The surface that this nanobody covers on large ribosomal subunit protein uL30 of Methanosarcina barkeri is the end of a helix and the loop that follows it. The helix presents charged side chains, mostly acidic, while the loop offers exposed backbone, an alanine and a tyrosine. Every structure and binding effect described here, however believable, is computed rather than measured.

The target sequence is: MYAIVRLRGQVNVRYTIEDTMKMLRLHKVNHCVLVPENPHFKGMVQKVKDYVAFGKIDANTLAEILENRGRLEGDTRLTEEYIRENTAYDSIQAFAEAVVNGETTLKSVPKLKPVFRLHPPRKGHAGIKRTVQQGGELGDHGDGINALLHKMR

The starting nanobody, numbered sequentially and not by an antibody scheme, is: DVQLVESGGGLVQAGGSLRLSCAASGFTDDARKMYWGRQAPGKGREWVSGILLEDGLTAYASSVKGRFTISRDNAKNTLYLQMNNLKPEDTALYYCARRDKPPPGSPRPGPVHWGQGTQVTVSS

The two are predicted to dock like this:
Amino acid sequence: MYAIVRLRGQVNVRYTIEDTMKMLRLHKVNHCVLVPENPHFKGMVQKVKDYVAFGKIDANTLAEILENRGRLEGDTRLTEEYIRENTAYDSIQAFAEAVVNGETTLKSVPKLKPVFRLHPPRKGHAGIKRTVQQGGELGDHGDGINALLHKMR
Amino acid sequence: DVQLVESGGGLVQAGGSLRLSCAASGFTDDARKMYWGRQAPGKGREWVSGILLEDGLTAYASSVKGRFTISRDNAKNTLYLQMNNLKPEDTALYYCARRDKPPPGSPRPGPVHWGQGTQVTVSS
Repeated sequence: MYAIVRLRGQVNVRYTIEDTMKMLRLHKVNHCVLVPENPHFKGMVQKVKDYVAFGKIDANTLAEILENRGRLEGDTRLTEEYIRENTAYDSIQAFAEAVVNGETTLKSVPKLKPVFRLHPPRKGHAGIKRTVQQGGELGDHGDGINALLHKMR
Repeated sequence: DVQLVESGGGLVQAGGSLRLSCAASGFTDDARKMYWGRQAPGKGREWVSGILLEDGLTAYASSVKGRFTISRDNAKNTLYLQMNNLKPEDTALYYCARRDKPPPGSPRPGPVHWGQGTQVTVSS
């Protein structure tokens, strides 16, 4: 399961890149989405790699995001009781584990918004115009995406 | 009267199997979901597995995943828990629960009904 966070805005973005961002629902900076690790989504991620941070999200990080940033249609908060009432799971943590393991998707929670609006990272980004290999934030963080997402919870 | 009655518990050696049943009777409303919980001696209640009745989606606690299977027989209104490769730490009182659908237009969750439980004891 990839988490993808938009780091760069819409100014001077090529049409084909912005179309892929729209398909991913990444309209604004600091928005975050989850996608499965299949060839289709890997291709989409490669198209936008110069505008996003991405990597493999773990269950603890997803649970933290769901607890802090989970929103339903109508902009109400996702709660443990909503999960218990509307899914087969007993907790946000159990649900997050299942999502990361590919046993279910965010769509299994009725009315859950598929895009997380994250807080700007504590102490700022390392650099939004350089890749991780260059000491910045762009591209593949691998497991390091979890540290970035924690700063943005 | 609404009633949930568990059965199928017993004493079994480690590595063995048991199949628990939960017969539901007296309910007039559609259920939202059913689930199994357990309580070991001196410990709090632990959720084990659930099934969402509308679409048949199932979920398992990580401690039992791959060993336990939840299922339902709609014709008999009975919930099952197939427990394989049992371990001594699975020793507990196992109970079923049923969550009703919320009343129409209510923002509150439906009520939960509990069975009395069936004892499972796994010897080493």

At the outset, the binder's R32, R99 and P109 meet the target's helix around E81 and E85, and its K33 hydrogen-bonds to the backbone of target R84, T87 and Y89. Binder W47, L52 and A59 cover the target from N86 to D90, and binder K65 forms a salt bridge with target E103. Each mutant is made from, and compared with, the best design so far, called the incumbent.

The first swap is R32->K in CDR1, where the arginine rests against target E85. The predicted verdict is inconsequential, and the starting design stays. The lysine gives up that packing for a hydrogen bond to target N86, apparently an even trade that preserves a positive charge beside an acidic helix.

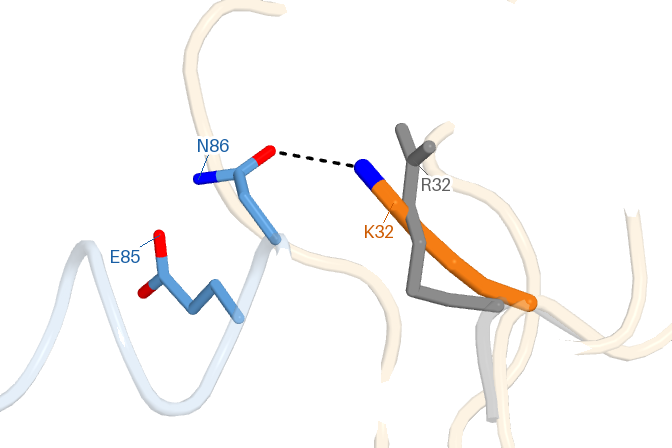
R32->K beside target E85 and N86, with the old side chain gray, the new one orange and target residues blue. The close-ups each come from a single predicted structure, whose polar contacts are dashed; the text follows the consensus of the predictions, so the two can differ.

The next mutant pairs A31->P with L52->N. A31 has no steady partner, whereas L52 lies against target N86 and T87. With these swaps, the complex is expected to form far less readily. No reliable binding arrangement emerges. Proline may distort CDR1, or asparagine may be a poor substitute for leucine's nonpolar surface, but the effects cannot be separated.

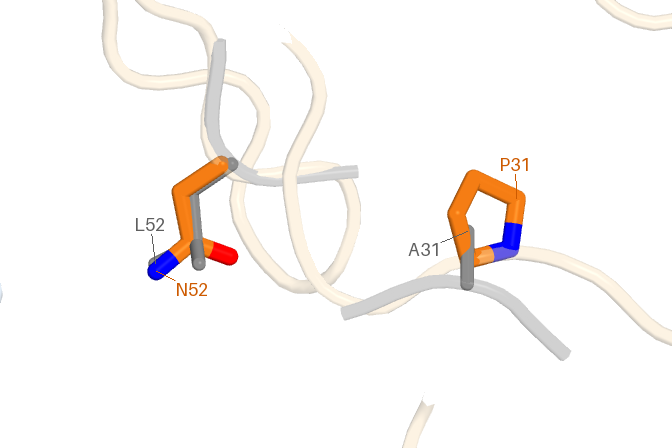
L52->N and A31->P, with the old binder laid onto the new pose and no target residue near enough to draw.

K33->W and A59->L together replace the lysine that bonds to the target's backbone and the alanine that sits against target A88 and Y89. The binder's modelled hold is far weaker, and its placement becomes uncertain. Both swaps add bulk at close contacts, so either could be responsible.

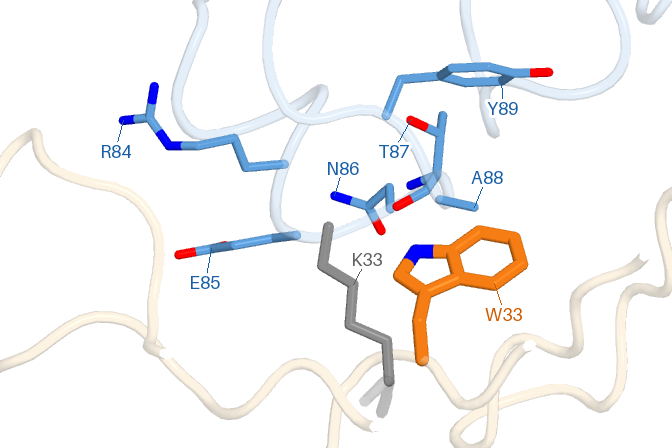
K33->W among target R84, E85, N86, T87, A88 and Y89.

R32->N puts a short, neutral amide in place of the arginine lying on target E85. The computed verdict is detrimental. The asparagine bonds to the backbone of E85, but binder K33 loses its bond to target T87, binder L52 leaves target N86, and the salt bridge to target E103 opens. One reading is that the new bond cannot repay the lost charge and the disturbed contacts.

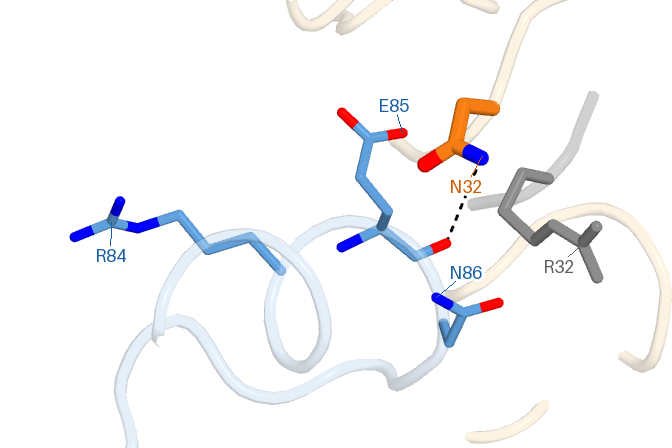
R32->N with target R84, E85 and N86.

K33->H changes only the lysine that reaches the backbone of target R84, T87 and Y89. If the binder undergoes this swap, its complex is predicted to form far less readily. There is no dependable pose to inspect. Lysine's flexible arm and ammonium tip can serve several carbonyl oxygens at once, which a short, rigid histidine probably cannot imitate.

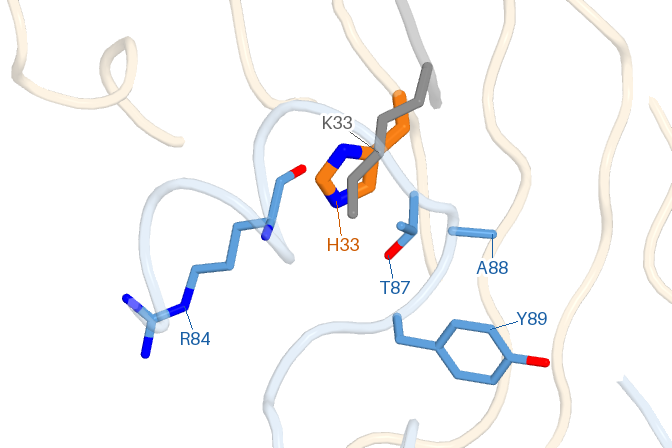
K33->H with target R84, T87, A88 and Y89.

G50->V comes with P109->R. The glycine grazes target A88, and the CDR3 proline leans on target E81 and E85. In this mutant the computed hold is far weaker, and the new contacts cannot be trusted. Valine may crowd the target loop, or arginine may unsettle CDR3 despite its complementary charge.

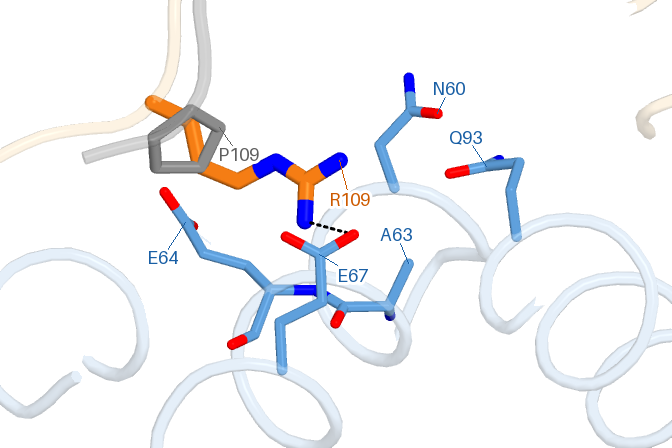
P109->R, with the old binder laid onto the new pose and target N60, A63, E64, E67 and Q93 drawn.

D30->S, at a position without a steady contact, is combined with R32->K, at the arginine touching target E85. The prediction is slightly beneficial, and this mutant becomes the incumbent. K32 now both lies against target E85 and hydrogen-bonds to target N86. Since R32->K alone makes little difference, the serine seems to tip the balance, perhaps by removing a negative charge from a loop that faces an acidic surface.

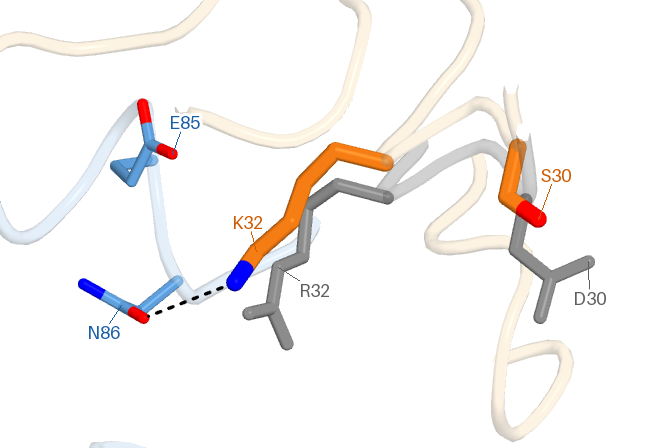
R32->K and D30->S with target E85 and N86.

T58->R and P109->R alter a threonine that skims target A88 and the proline, which in this incumbent rests on target E81. The complex is expected to form less readily. The binder finds no convincing position, which suggests that extra positive charge is not enough to suit this acidic patch.

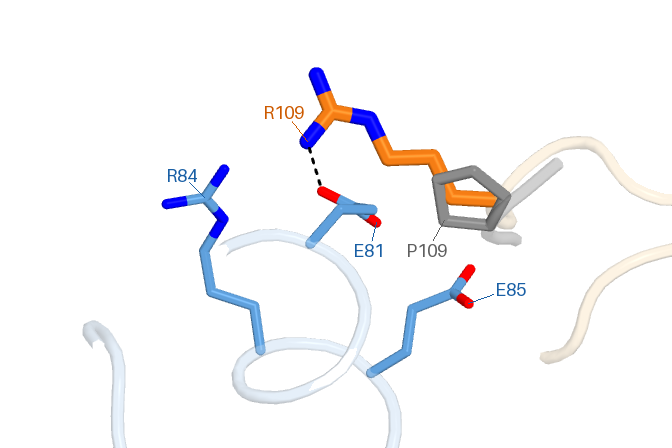
P109->R with target E81, R84 and E85.

I51->V accompanies R99->Y. The isoleucine only brushes target A88, while the arginine forms salt bridges with target E81 and E85, close to the like charge of target R84. The predicted hold is weaker. V51 still brushes A88, but Y99 makes only glancing contact with target R84 and D90, and binder K32 slips off target E85. The lost salt bridges are the likeliest cause, although neither swap is tested alone.

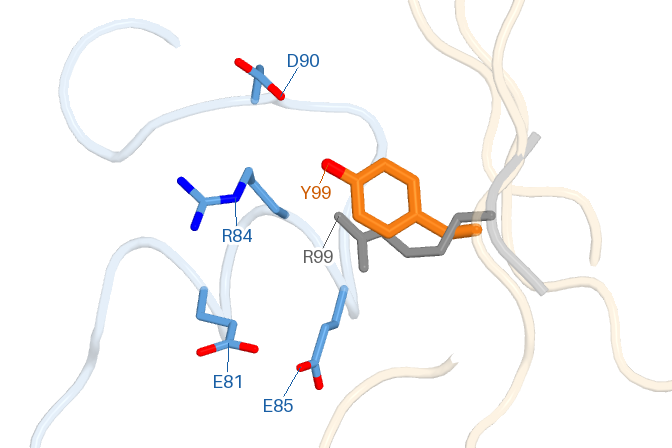
R99->Y with target E81, R84, E85 and D90.

P102->N replaces a CDR3 proline in marginal contact with target E85. The modelled verdict is probably detrimental, so the proline stays. The asparagine's contact is just as marginal. Binder K32 gains packing on target N86, but binder R99 and P109 lose their contacts with target E81, and binder K65 no longer lies against target E103. The proline may help by holding CDR3 in shape.

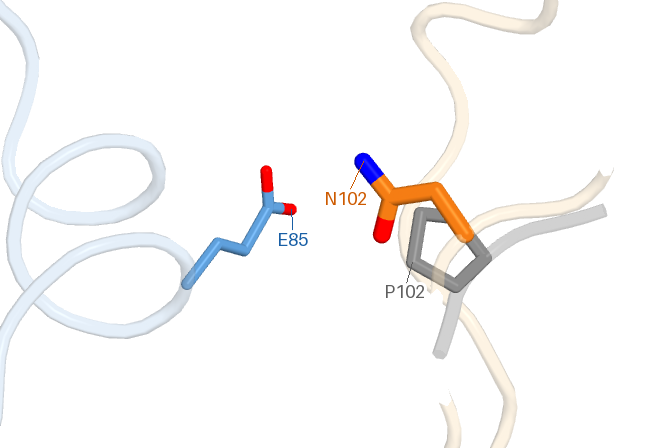
P102->N with target E85.

D55->N neutralizes a CDR2 aspartate that has no lasting contact with the target. The complex is predicted to form about as readily, and the incumbent stands. The asparagine also finds no partner. The salt bridges to target E81 and E103 and the backbone bond to target T87 disappear, so the contacts do not explain the even result.

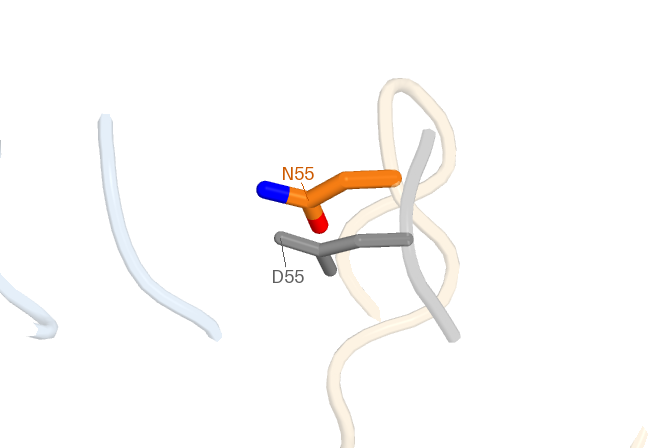
D55->N, with no target residue near enough to draw.

L57->Y and A59->W bring aromatic rings to CDR2, where the leucine grazes target A88 and the alanine fits against target A88 and Y89. The binder's computed hold is far weaker. No pose is well supported. Tryptophan plausibly overfills the space of a methyl group, though the tyrosine may contribute.

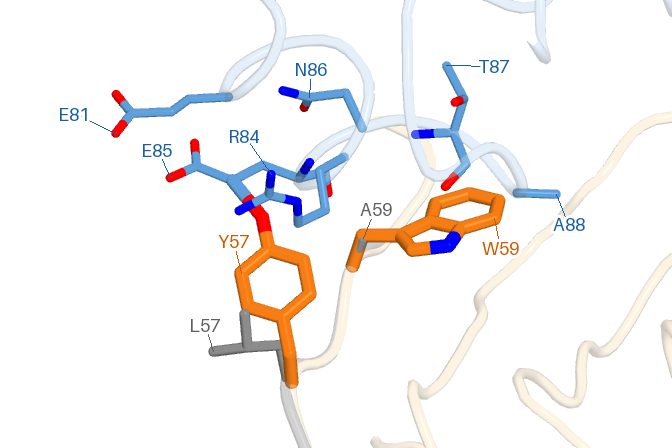
A59->W and L57->Y, with the old binder laid onto the new pose and target E81 and R84 through A88 drawn.

K32->R is joined by P109->R. The lysine touches target E85 and N86, and the proline touches target E81. The predicted effect is severely detrimental, with no trustworthy arrangement of the partners. Arginine and lysine serve about equally at position 32 of the starting design, so suspicion falls on the swap at 109, without proof.

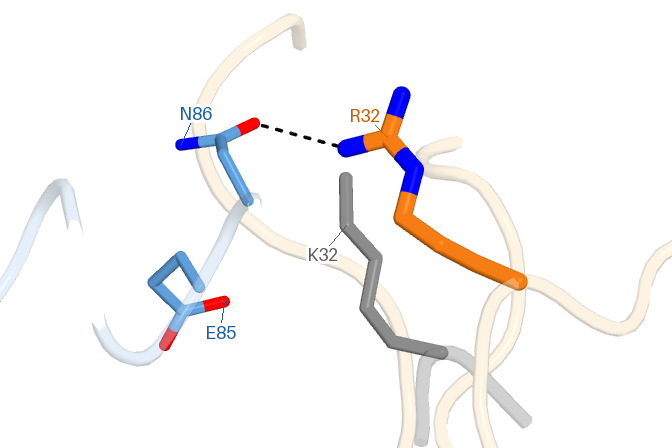
K32->R with target E85 and N86.

A59->K, on its own, lengthens the side chain that meets target A88 and Y89. After this swap the complex is expected to form far less readily. Its geometry is uncertain, but a long, charged side chain would presumably find neither room nor an acidic partner in so close a contact.

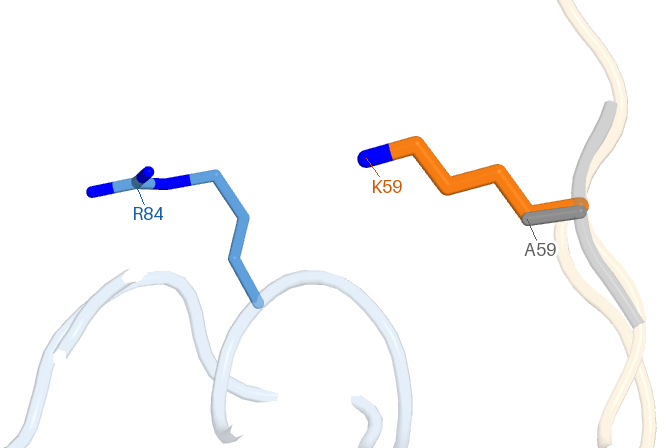
A59->K, with the old binder laid onto the new pose and target R84 drawn.

G50->F and P109->R replace the glycine at the edge of target A88 and the proline on target E81. The modelled hold is far weaker, and the binder has no settled placement. Every mutant carrying P109->R fares badly, yet each has a second swap, and here a phenyl ring in place of a hydrogen could be disruptive by itself.

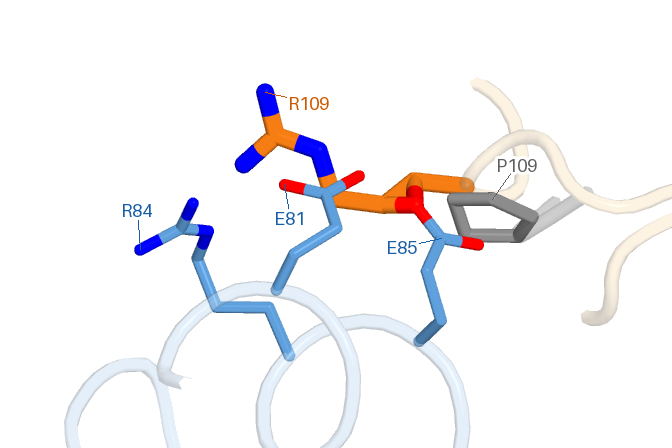
P109->R, with the old binder laid onto the new pose and target E81, R84 and E85 drawn.

A59->V adds two methyl groups to the alanine facing target A88 and Y89. The computed verdict is strongly detrimental, and no new contacts can be assigned with confidence. Because nonpolar valine fails as charged lysine does, the limit at this position appears to be size.

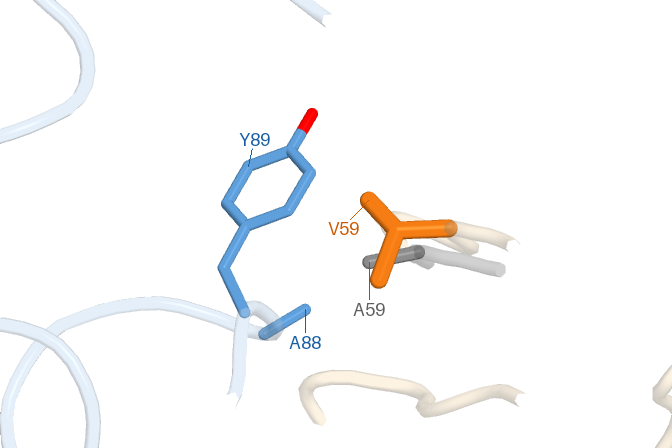
A59->V with target A88 and Y89.

T58->Y enlarges the neighboring threonine, which scarcely reaches target A88. The complex is predicted to form about as readily, and the swap is not kept. The tyrosine remains at the fringe of A88, while the salt bridge to target E103 is lost. This side chain probably points toward open space, where bulk costs little.

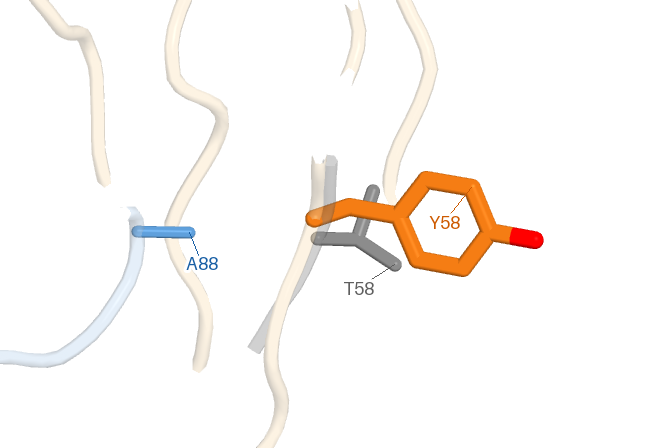
T58->Y with target A88.

L57->E places an acid where leucine makes only light contact with target A88. The binder's predicted hold is stronger, and the mutant becomes the incumbent. The glutamate settles against A88, although binder K32 loses its packing on target E85 and binder P109 its packing on target E81. Glutamate's methylene groups may cover the alanine while its carboxylate stays hydrated or approaches the loop's backbone.

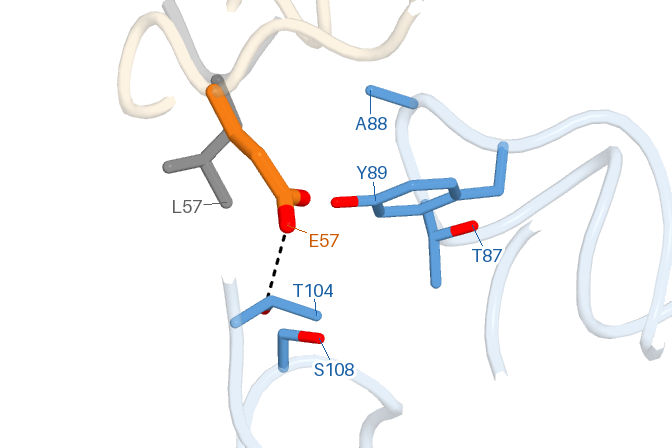
L57->E with target T87, A88, Y89, T104 and S108.

T58->I replaces a threonine that now skims both A88 and Y89 of the target. The modelled verdict is slightly beneficial, and the swap is kept. Isoleucine touches the same residues just as lightly, so the contacts offer no explanation. Its branched side chain may simply suit the local strand.

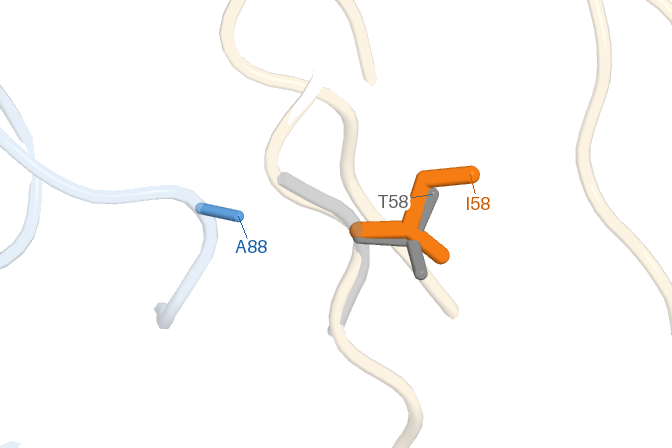
T58->I with target A88.

The best design overall carries D30->S, R32->K, L57->E and T58->I. It is predicted to bind far better than the starting nanobody, with moderate confidence in the modelled interface.

Its sequence is: DVQLVESGGGLVQAGGSLRLSCAASGFTDSAKKMYWGRQAPGKGREWVSGILLEDGEIAYASSVKGRFTISRDNAKNTLYLQMNNLKPEDTALYYCARRDKPPPGSPRPGPVHWGQGTQVTVSS

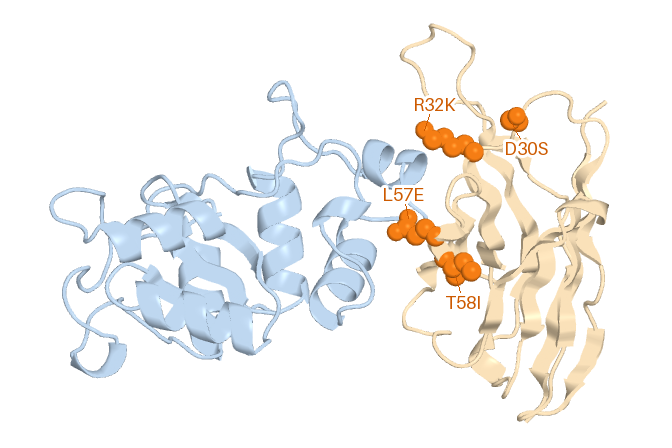
The whole final complex, with the target pale blue, the binder pale orange and the side chains that differ from the start as orange spheres.

The predictions favor a binder that fits the target's loop closely and bonds to its backbone. Lysine at binder position 33 supplies hydrogen bonds to target R84, T87 and Y89, and in the final design glutamate at 57 both covers target A88 and bonds to its backbone. Position 59 needs a side chain as small as alanine against target A88 and Y89. Binder L52 and W47 provide the surrounding packing, and binder K65 pairs with target E103, though W47 and K65 are never varied.

Along the helix, the predictions favor positive charge in particular places: lysine or arginine at binder position 32 beside target E85, and probably arginine at 99 opposite target E81. Serine at 30 and isoleucine at 58 are modest refinements of the binder. The clearest things to avoid are enlarging its A59 and replacing its K33 with a ring. On less direct evidence, it is also safer to keep its G50 small, its L52 nonpolar and its prolines at 102 and 109 in place.